Client: The target is the HTH-type transcriptional activator CmpR from Pseudomonas: MIEAEAEELLQDSRALLTGTLTLAVDAPVHVLPQIARFCQRYPGISVKIETGNTDESLSRLYNYQADLALLGRDVDDVRLLSVPLPDDQLLAFVARDHAWAGRESICLADLDDTPLVLRETGSVTRQTLEQEMRQAGLRIRPAIQVEGREAAREAVVVGIGVGVVSAAEFGADARVYAMPIRDCTQRMKETLVCLKEQSSRRVVATFLEIVRESLHANSKNA

The starting minibinder is: MDEYEQLLFSLMSEALEENAKTMTISGAQFNEFLEKAEEIIESGDEEKLVELVQEFVKSVAER

Modelled complex:
Amino acid sequence: MIEAEAEELLQDSRALLTGTLTLAVDAPVHVLPQIARFCQRYPGISVKIETGNTDESLSRLYNYQADLALLGRDVDDVRLLSVPLPDDQLLAFVARDHAWAGRESICLADLDDTPLVLRETGSVTRQTLEQEMRQAGLRIRPAIQVEGREAAREAVVVGIGVGVVSAAEFGADARVYAMPIRDCTQRMKETLVCLKEQSSRRVVATFLEIVRESLHANSKNA
Amino acid sequence: MDEYEQLLFSLMSEALEENAKTMTISGAQFNEFLEKAEEIIESGDEEKLVELVQEFVKSVAER
Repeated sequence: MIEAEAEELLQDSRALLTGTLTLAVDAPVHVLPQIARFCQRYPGISVKIETGNTDESLSRLYNYQADLALLGRDVDDVRLLSVPLPDDQLLAFVARDHAWAGRESICLADLDDTPLVLRETGSVTRQTLEQEMRQAGLRIRPAIQVEGREAAREAVVVGIGVGVVSAAEFGADARVYAMPIRDCTQRMKETLVCLKEQSSRRVVATFLEIVRESLHANSKNA
Repeated sequence: MDEYEQLLFSLMSEALEENAKTMTISGAQFNEFLEKAEEIIESGDEEKLVELVQEFVKSVAER
């Protein structure tokens, strides 16, 4: 009786991980699947998610205010351990009654001189589109410029133009239809980092194991 | 990630970015949320899923 219970507790000791993991992230969508796996495997853990841009997230990391940071760029610093996540993909999206709705994909040339709903100047999706169109010698025709993903989605819904969005960040909305841009070669990078000196902390190391397992499984399926 | 997991996590991420700078979730809270979300996803009720996500994010967000 007591022996069997004691043996079960000893065999489950790995599953008793407790503590708090703090992540400073620019776009939570890139790490939420790994956080879900972490919580499912280690229900005694708490996760704190703090949103911010790359510079804010790095600052939190260097000041020991976050255990891990998710960055929108590579950082060349020997103090950091870096784990690149799968690159994000740019999608085009249109109103459901648009002629392109239902296509498997479009190409960059379809966007040449097409009325576009453009995000704010600092938007990574806009910068990615601009780089791709410029490299292909194609013209961007702005129909409107808006602030934020929500405003861009609403402008597309009412038919002002074609929008772009990251595949990872594309949310459900039955009023729009999203398609890959099959010849878009630019990828939006996401890199998970921690201080090397903190990488052996049990909570950090355990989370990184889950991240690496996820990356290994994805590469075998691709 | 399958289509339904991508939908769920994109909705969560959007809610976080719109409603909160900081969120703290226990593993038990998240697992309970994920179970409820899975049931709604199986029913196909996207509006109910959006509501569940919005309520969850508000409940765990720091003010």

Consultant: All structures and outcomes here are computed, not measured, so real binding may differ.

Client: The first trial is M12I/S13D/A20D/N31L. In the binder's first helix, M12 touches target L32 and S13 meets target P28 and V29. A20 grazes target T51, and N31 hydrogen-bonds to the backbone of target C39 and Q40.

Consultant: Predicted affinity decreases sharply. D13 pairs with target R149 but nears the like-charged E169, and L31 cannot make asparagine's hydrogen bonds. Either could be costly, and the starting design stays.

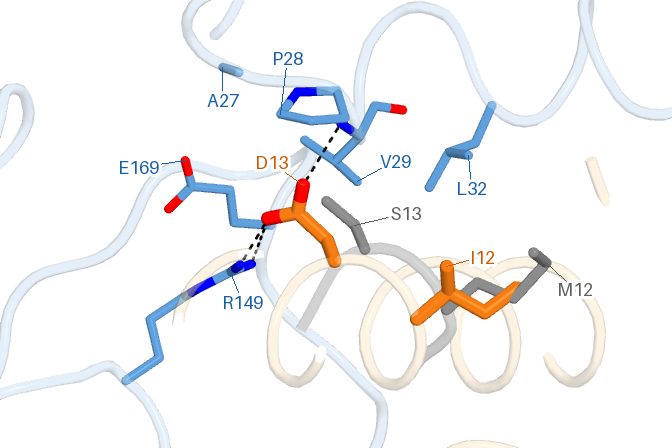
S13D and M12I near target V29, L32, R149 and E169, with old side chains gray, new ones orange and target residues blue. Only one of the repeated predictions is pictured each time, with dashes for its possible hydrogen bonds; a bond that most other predictions lack is treated as absent in the text.

Client: What about S10M/E17R/T22V/L34Q? Binder E17 forms a salt bridge with target R149, T22 lies against target K48 and E50, and L34 against target A36.

Consultant: Predicted affinity holds steady. R17 pairs with target D26 and E169 but approaches R149, so this mixed-charge patch may accept either sign.

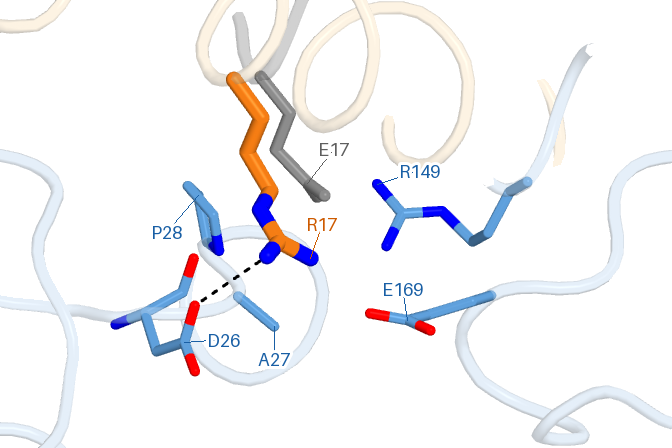
E17R near target D26, R149 and E169.

Client: And E14D/A20G/T22E/S26A? Binder E14 pairs with target R153, while S26, on the binder's strand, skims target I45 and S46.

Consultant: No real change in binding is predicted. D14 reaches both target R149 and R153, but it and E22 each sit near a target glutamate, perhaps offsetting the gain.

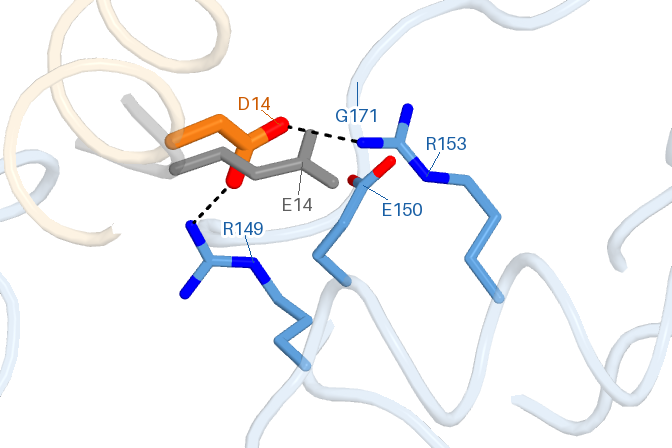
E14D beside target R149, E150 and R153.

Client: Next is M12I/I25V/S26T/F30M. Binder I25 bonds backbone to backbone with target V47, and F30, in the second helix, rests on target I35, A36 and C39.

Consultant: Predicted affinity is about the same. V25 keeps the strand pairing, which uses only backbone atoms. M30 retains just target C39, so the aromatic ring seems dispensable here.

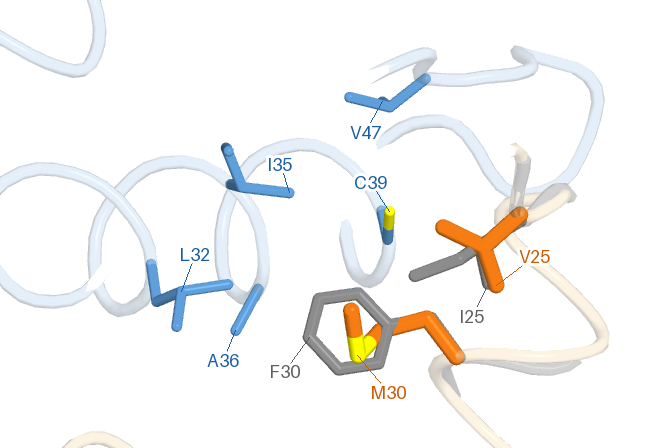
F30M and I25V by target I35, A36, C39 and V47.

Client: How does L7T/L16I/S26R fare? In the binder's first helix, L7 touches target A172, and L16 touches target P28 and I49.

Consultant: It is predicted to improve binding and becomes the best design so far. T7 hydrogen-bonds to the backbone of target A172, I16 lies against target P28 and L32, and binder S10 gains bonds to target R149. Threonine's hydroxyl plausibly suits the exposed loop backbone, though no mutation is tested alone.

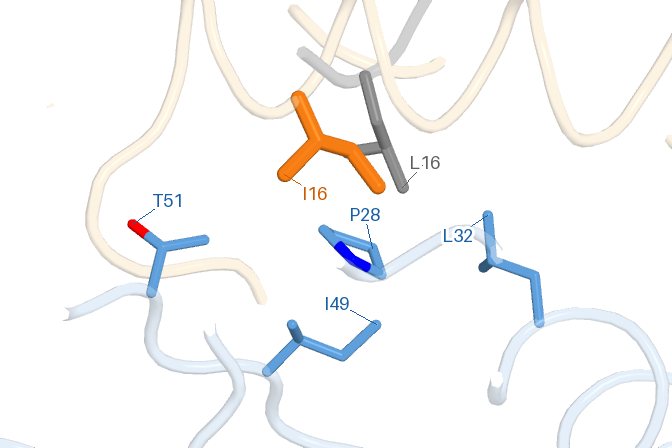
L16I among target P28, L32 and I49.

Client: On that background, what of E14L/E17L/A20L/R26Y? Binder E17 now sits near target E169, and the other three make only glancing contact.

Consultant: This time predicted affinity decreases. L14 and L17 lean on target R149, while binder T7 loses its bond to target A172. Leucines may be poor partners for so charged a patch.

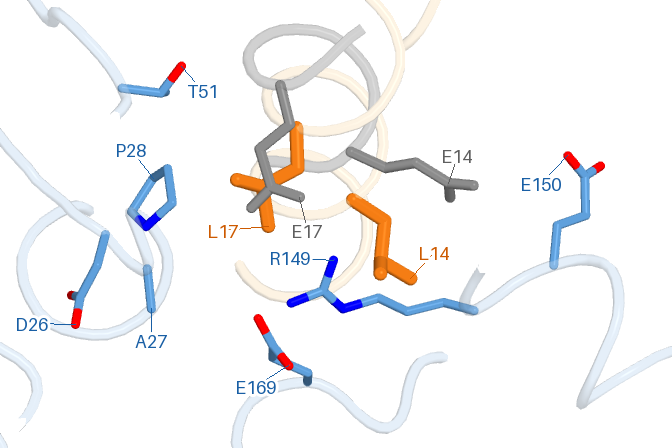
E17L and E14L around target P28, R149, E150 and E169.

Client: Then S13R/M23R/R26E/A28M? Binder S13 hydrogen-bonds to the backbone of target V29. M23 pairs with and leans on target I49, and A28 bonds to target P43's backbone.

Consultant: These are predicted to impair binding severely. The binder has no reliable placement, so new contacts cannot be read. Arginine may be too large at 13, or ill suited to the nonpolar contact at 23.

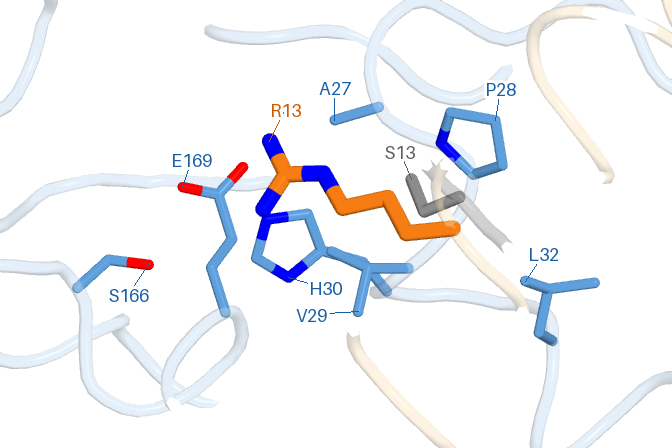
S13R laid onto the earlier design's pose, near target P28, V29 and L32.

Client: What does Q6R/F9Y/K21G do? Binder Q6 bonds to the backbone of target A167 and F170, F9 covers target L32, P33 and A36, and K21 pairs with target T51.

Consultant: Little, in predicted affinity. Y9 covers the same patch and G21 keeps the backbone pairing. R6 loses glutamine's bonds, which suggests they are not essential.

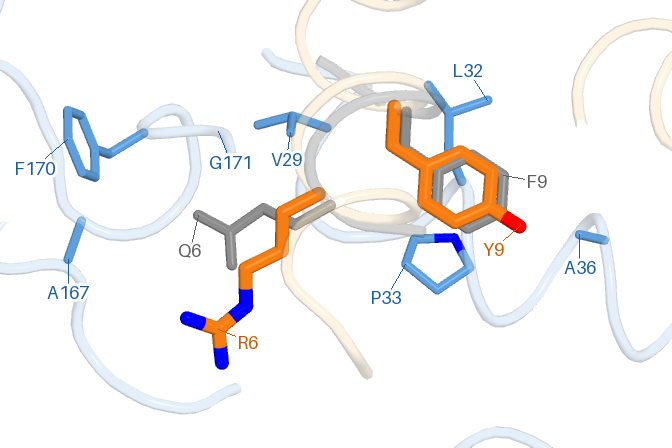
F9Y and Q6R near target L32, P33, A36, A167 and F170.

Client: And S13M/A20Y/E46S? Binder S13 sits against target P28 and V29, A20 is at the margin, and E46 has no lasting contact.

Consultant: The set is predicted to impair binding. M13 stretches toward target R149 and E169 without serine's hydrogen bond, and binder F9 loses target A36. Bulk at 13 may displace the helix, though Y20 could also contribute.

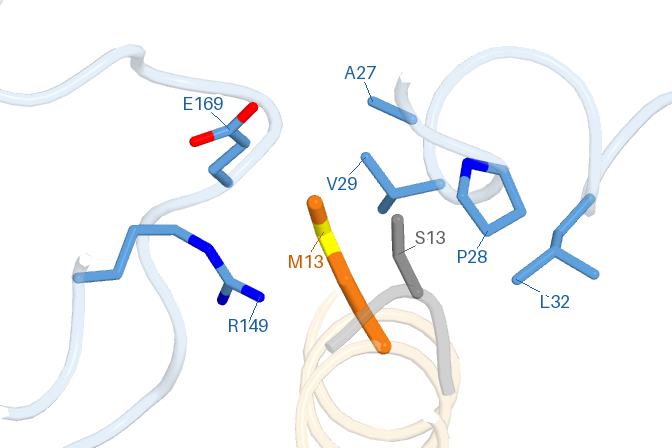
S13M among target A27, V29, R149 and E169.

Client: Next, E14A/I25V/G27A/E62R. Binder G27, starting the second helix, bonds to target I45's backbone, while E14 and E62 hardly reach the target.

Consultant: Predicted affinity stays level. A27 keeps that bond and nestles against target C39, P43 and I45, so a methyl group apparently fits.

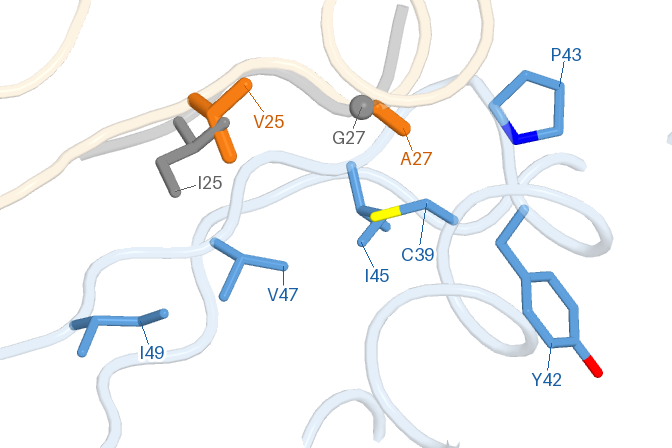
G27A and I25V by target C39, P43, I45 and V47.

Client: What about Q6H/E17K/M23N? Binder Q6 holds the target's loop at F170, E17 is near target E169, and M23 lies on target I49.

Consultant: Binding is predicted to be much the same. H6 also bonds to the loop backbone, and K17 forms a salt bridge with target E169. N23 keeps only the strand pairing, but binder I16 now touches target I49, possibly compensating.

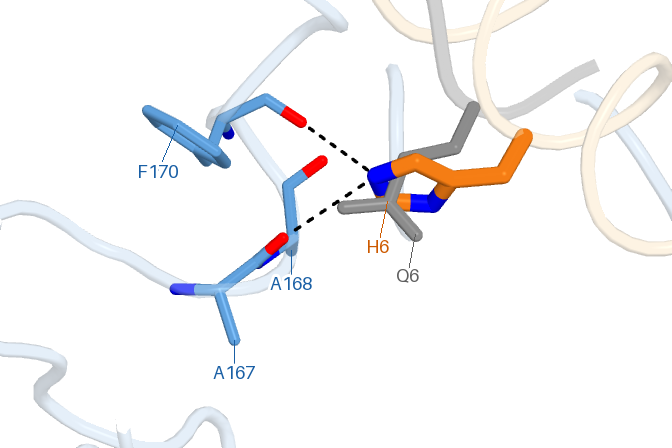
Q6H beside target A167, A168 and F170.

Client: And Q6E/S13W/G27L? Those binder positions bond to the target backbone at A167 and F170, at V29, and at I45, respectively.

Consultant: A large decrease in affinity is predicted. W13 and L27 touch more of the target, with L27 reaching F38 and V47, yet E6 makes no bonds and binder F9 loses target A36. The larger side chains probably crowd close-fitting sites.

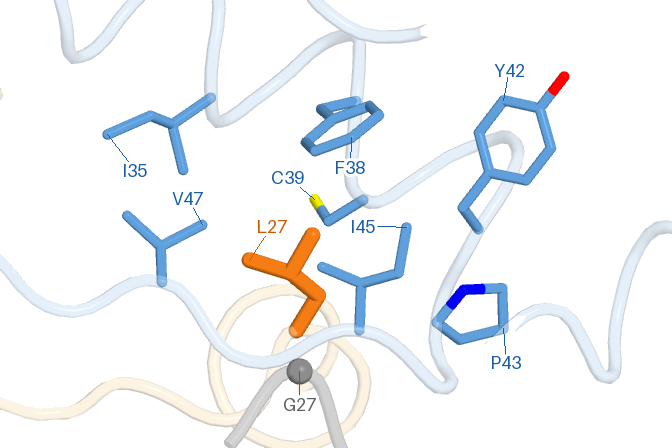
G27L among target F38, C39, P43, I45 and V47.

Client: How about S13A/K21Q/A28I? Binder S13 has its bond to target V29, while K21 and A28 bond through their backbones to target T51 and P43.

Consultant: Predicted affinity is essentially unchanged. Q21 and I28 keep those backbone bonds. A13 touches target V29 without a hydroxyl, suggesting that small size matters more there than the hydrogen bond.

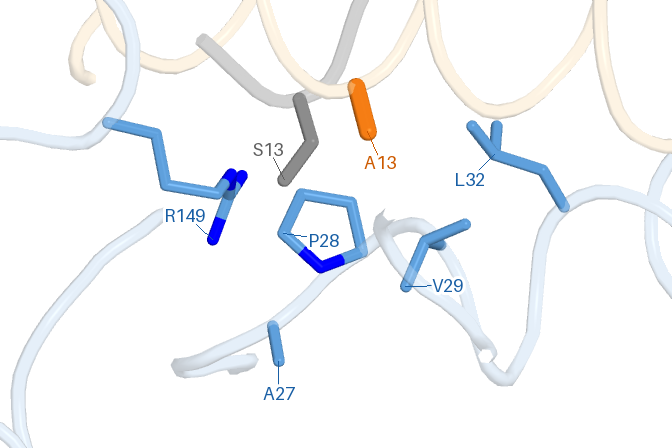
S13A near target P28, V29 and L32.

Client: Then F9Y/S10A/M23I/E42K? Binder F9 covers target L32, P33 and A36, S10 bonds to target R149 and E169, M23 rests on target I49, and E42 makes no stable contact.

Consultant: Predicted affinity increases, making this the best design so far. Y9 and I23 keep their predecessors' contacts, and A10 touches target E169 without serine's bonds. Binder T7 settles against target G171 and A172, and E14 pairs with target R153. Alanine favors helices and isoleucine strands, which may help, but the contacts single out no cause.

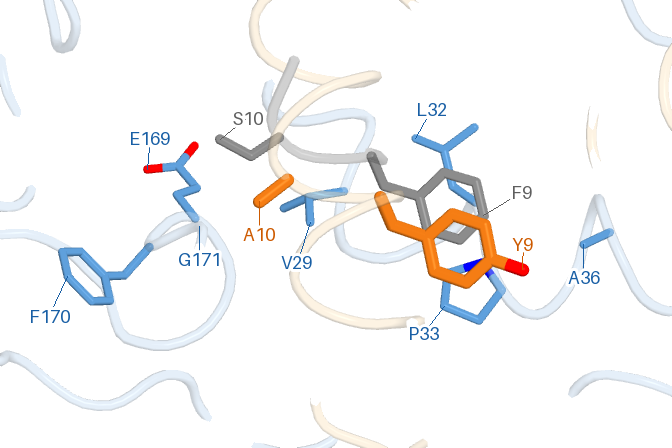
S10A and F9Y near target L32, P33, A36 and E169.

Client: From there, what of E18L/I23K/A28G/N31S? Binder E18 is near the like-charged target E150, I23 lies on target I49, A28 bonds to target P43, and N31 to target C39 and Q40.

Consultant: The combination is predicted to impair binding. K23 keeps the strand pairing but loses the side-chain contact, and S31 seems too short for asparagine's bonds. Those losses may outweigh any charge relief from L18.

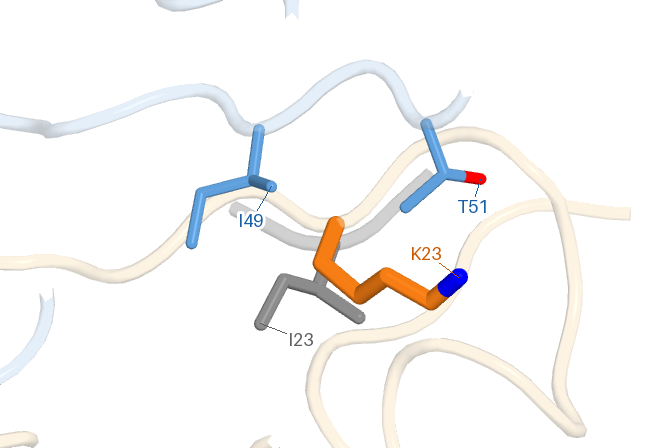
I23K beside target I49 and T51.

Client: And I16D/E18L/K21G/A28D? Binder I16 touches target P28, E18 is near target E150, and K21 and A28 make backbone bonds.

Consultant: Predicted affinity decreases steeply, and the binder shifts. D16 moves to target R149 and E150, while L18 takes over target P28 and L32. That nonpolar patch probably rejects aspartate and draws in the leucine instead.

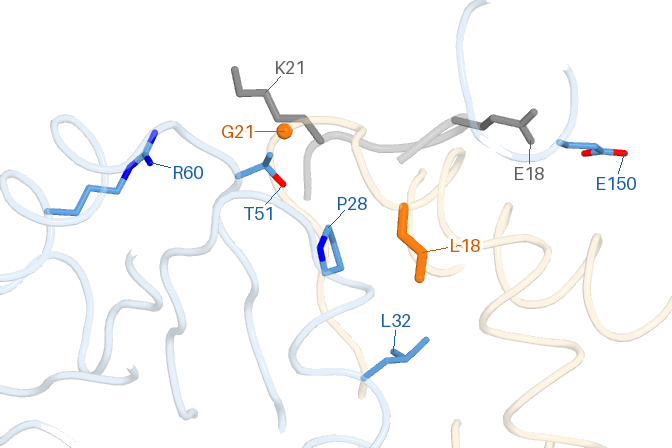
K21G and E18L with target P28, L32, T51 and E150.

Client: Which design is best overall?

Consultant: The one carrying L7T/L16I/S26R and F9Y/S10A/M23I/E42K, whose interface is confidently predicted: MDEYEQTLYALMSEAIEENAKTITIRGAQFNEFLEKAEEIIKSGDEEKLVELVQEFVKSVAER

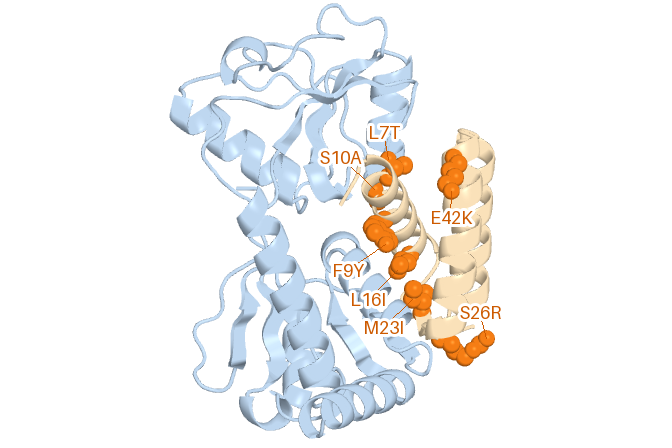
The final complex, with the target pale blue, the binder pale orange and side chains that differ from the start as orange spheres.

Client: So what does this target want from a binder?

Consultant: The predictions favor a strand, binder 21 to 25, paired with target T51, I49 and V47, with isoleucine or methionine at 23. Alongside it, the first helix covers the target's nonpolar patch from P28 to A36, using an aromatic at 9 and aliphatic side chains at 12 and 16, while T7 bonds to target A172. Binder 13 suits serine or alanine, and 27 glycine or alanine. In the second helix, nonpolar 30 and N31 hold the region around target C39. Binder 17 tolerates either charge.

Since the mutations come in groups, the cautions are inferences. The predictions disfavor bulk or charge at 13, bulk at 27, aspartate at 16, positive charge at 23, replacing N31, and leucines facing the charged patch around target R149.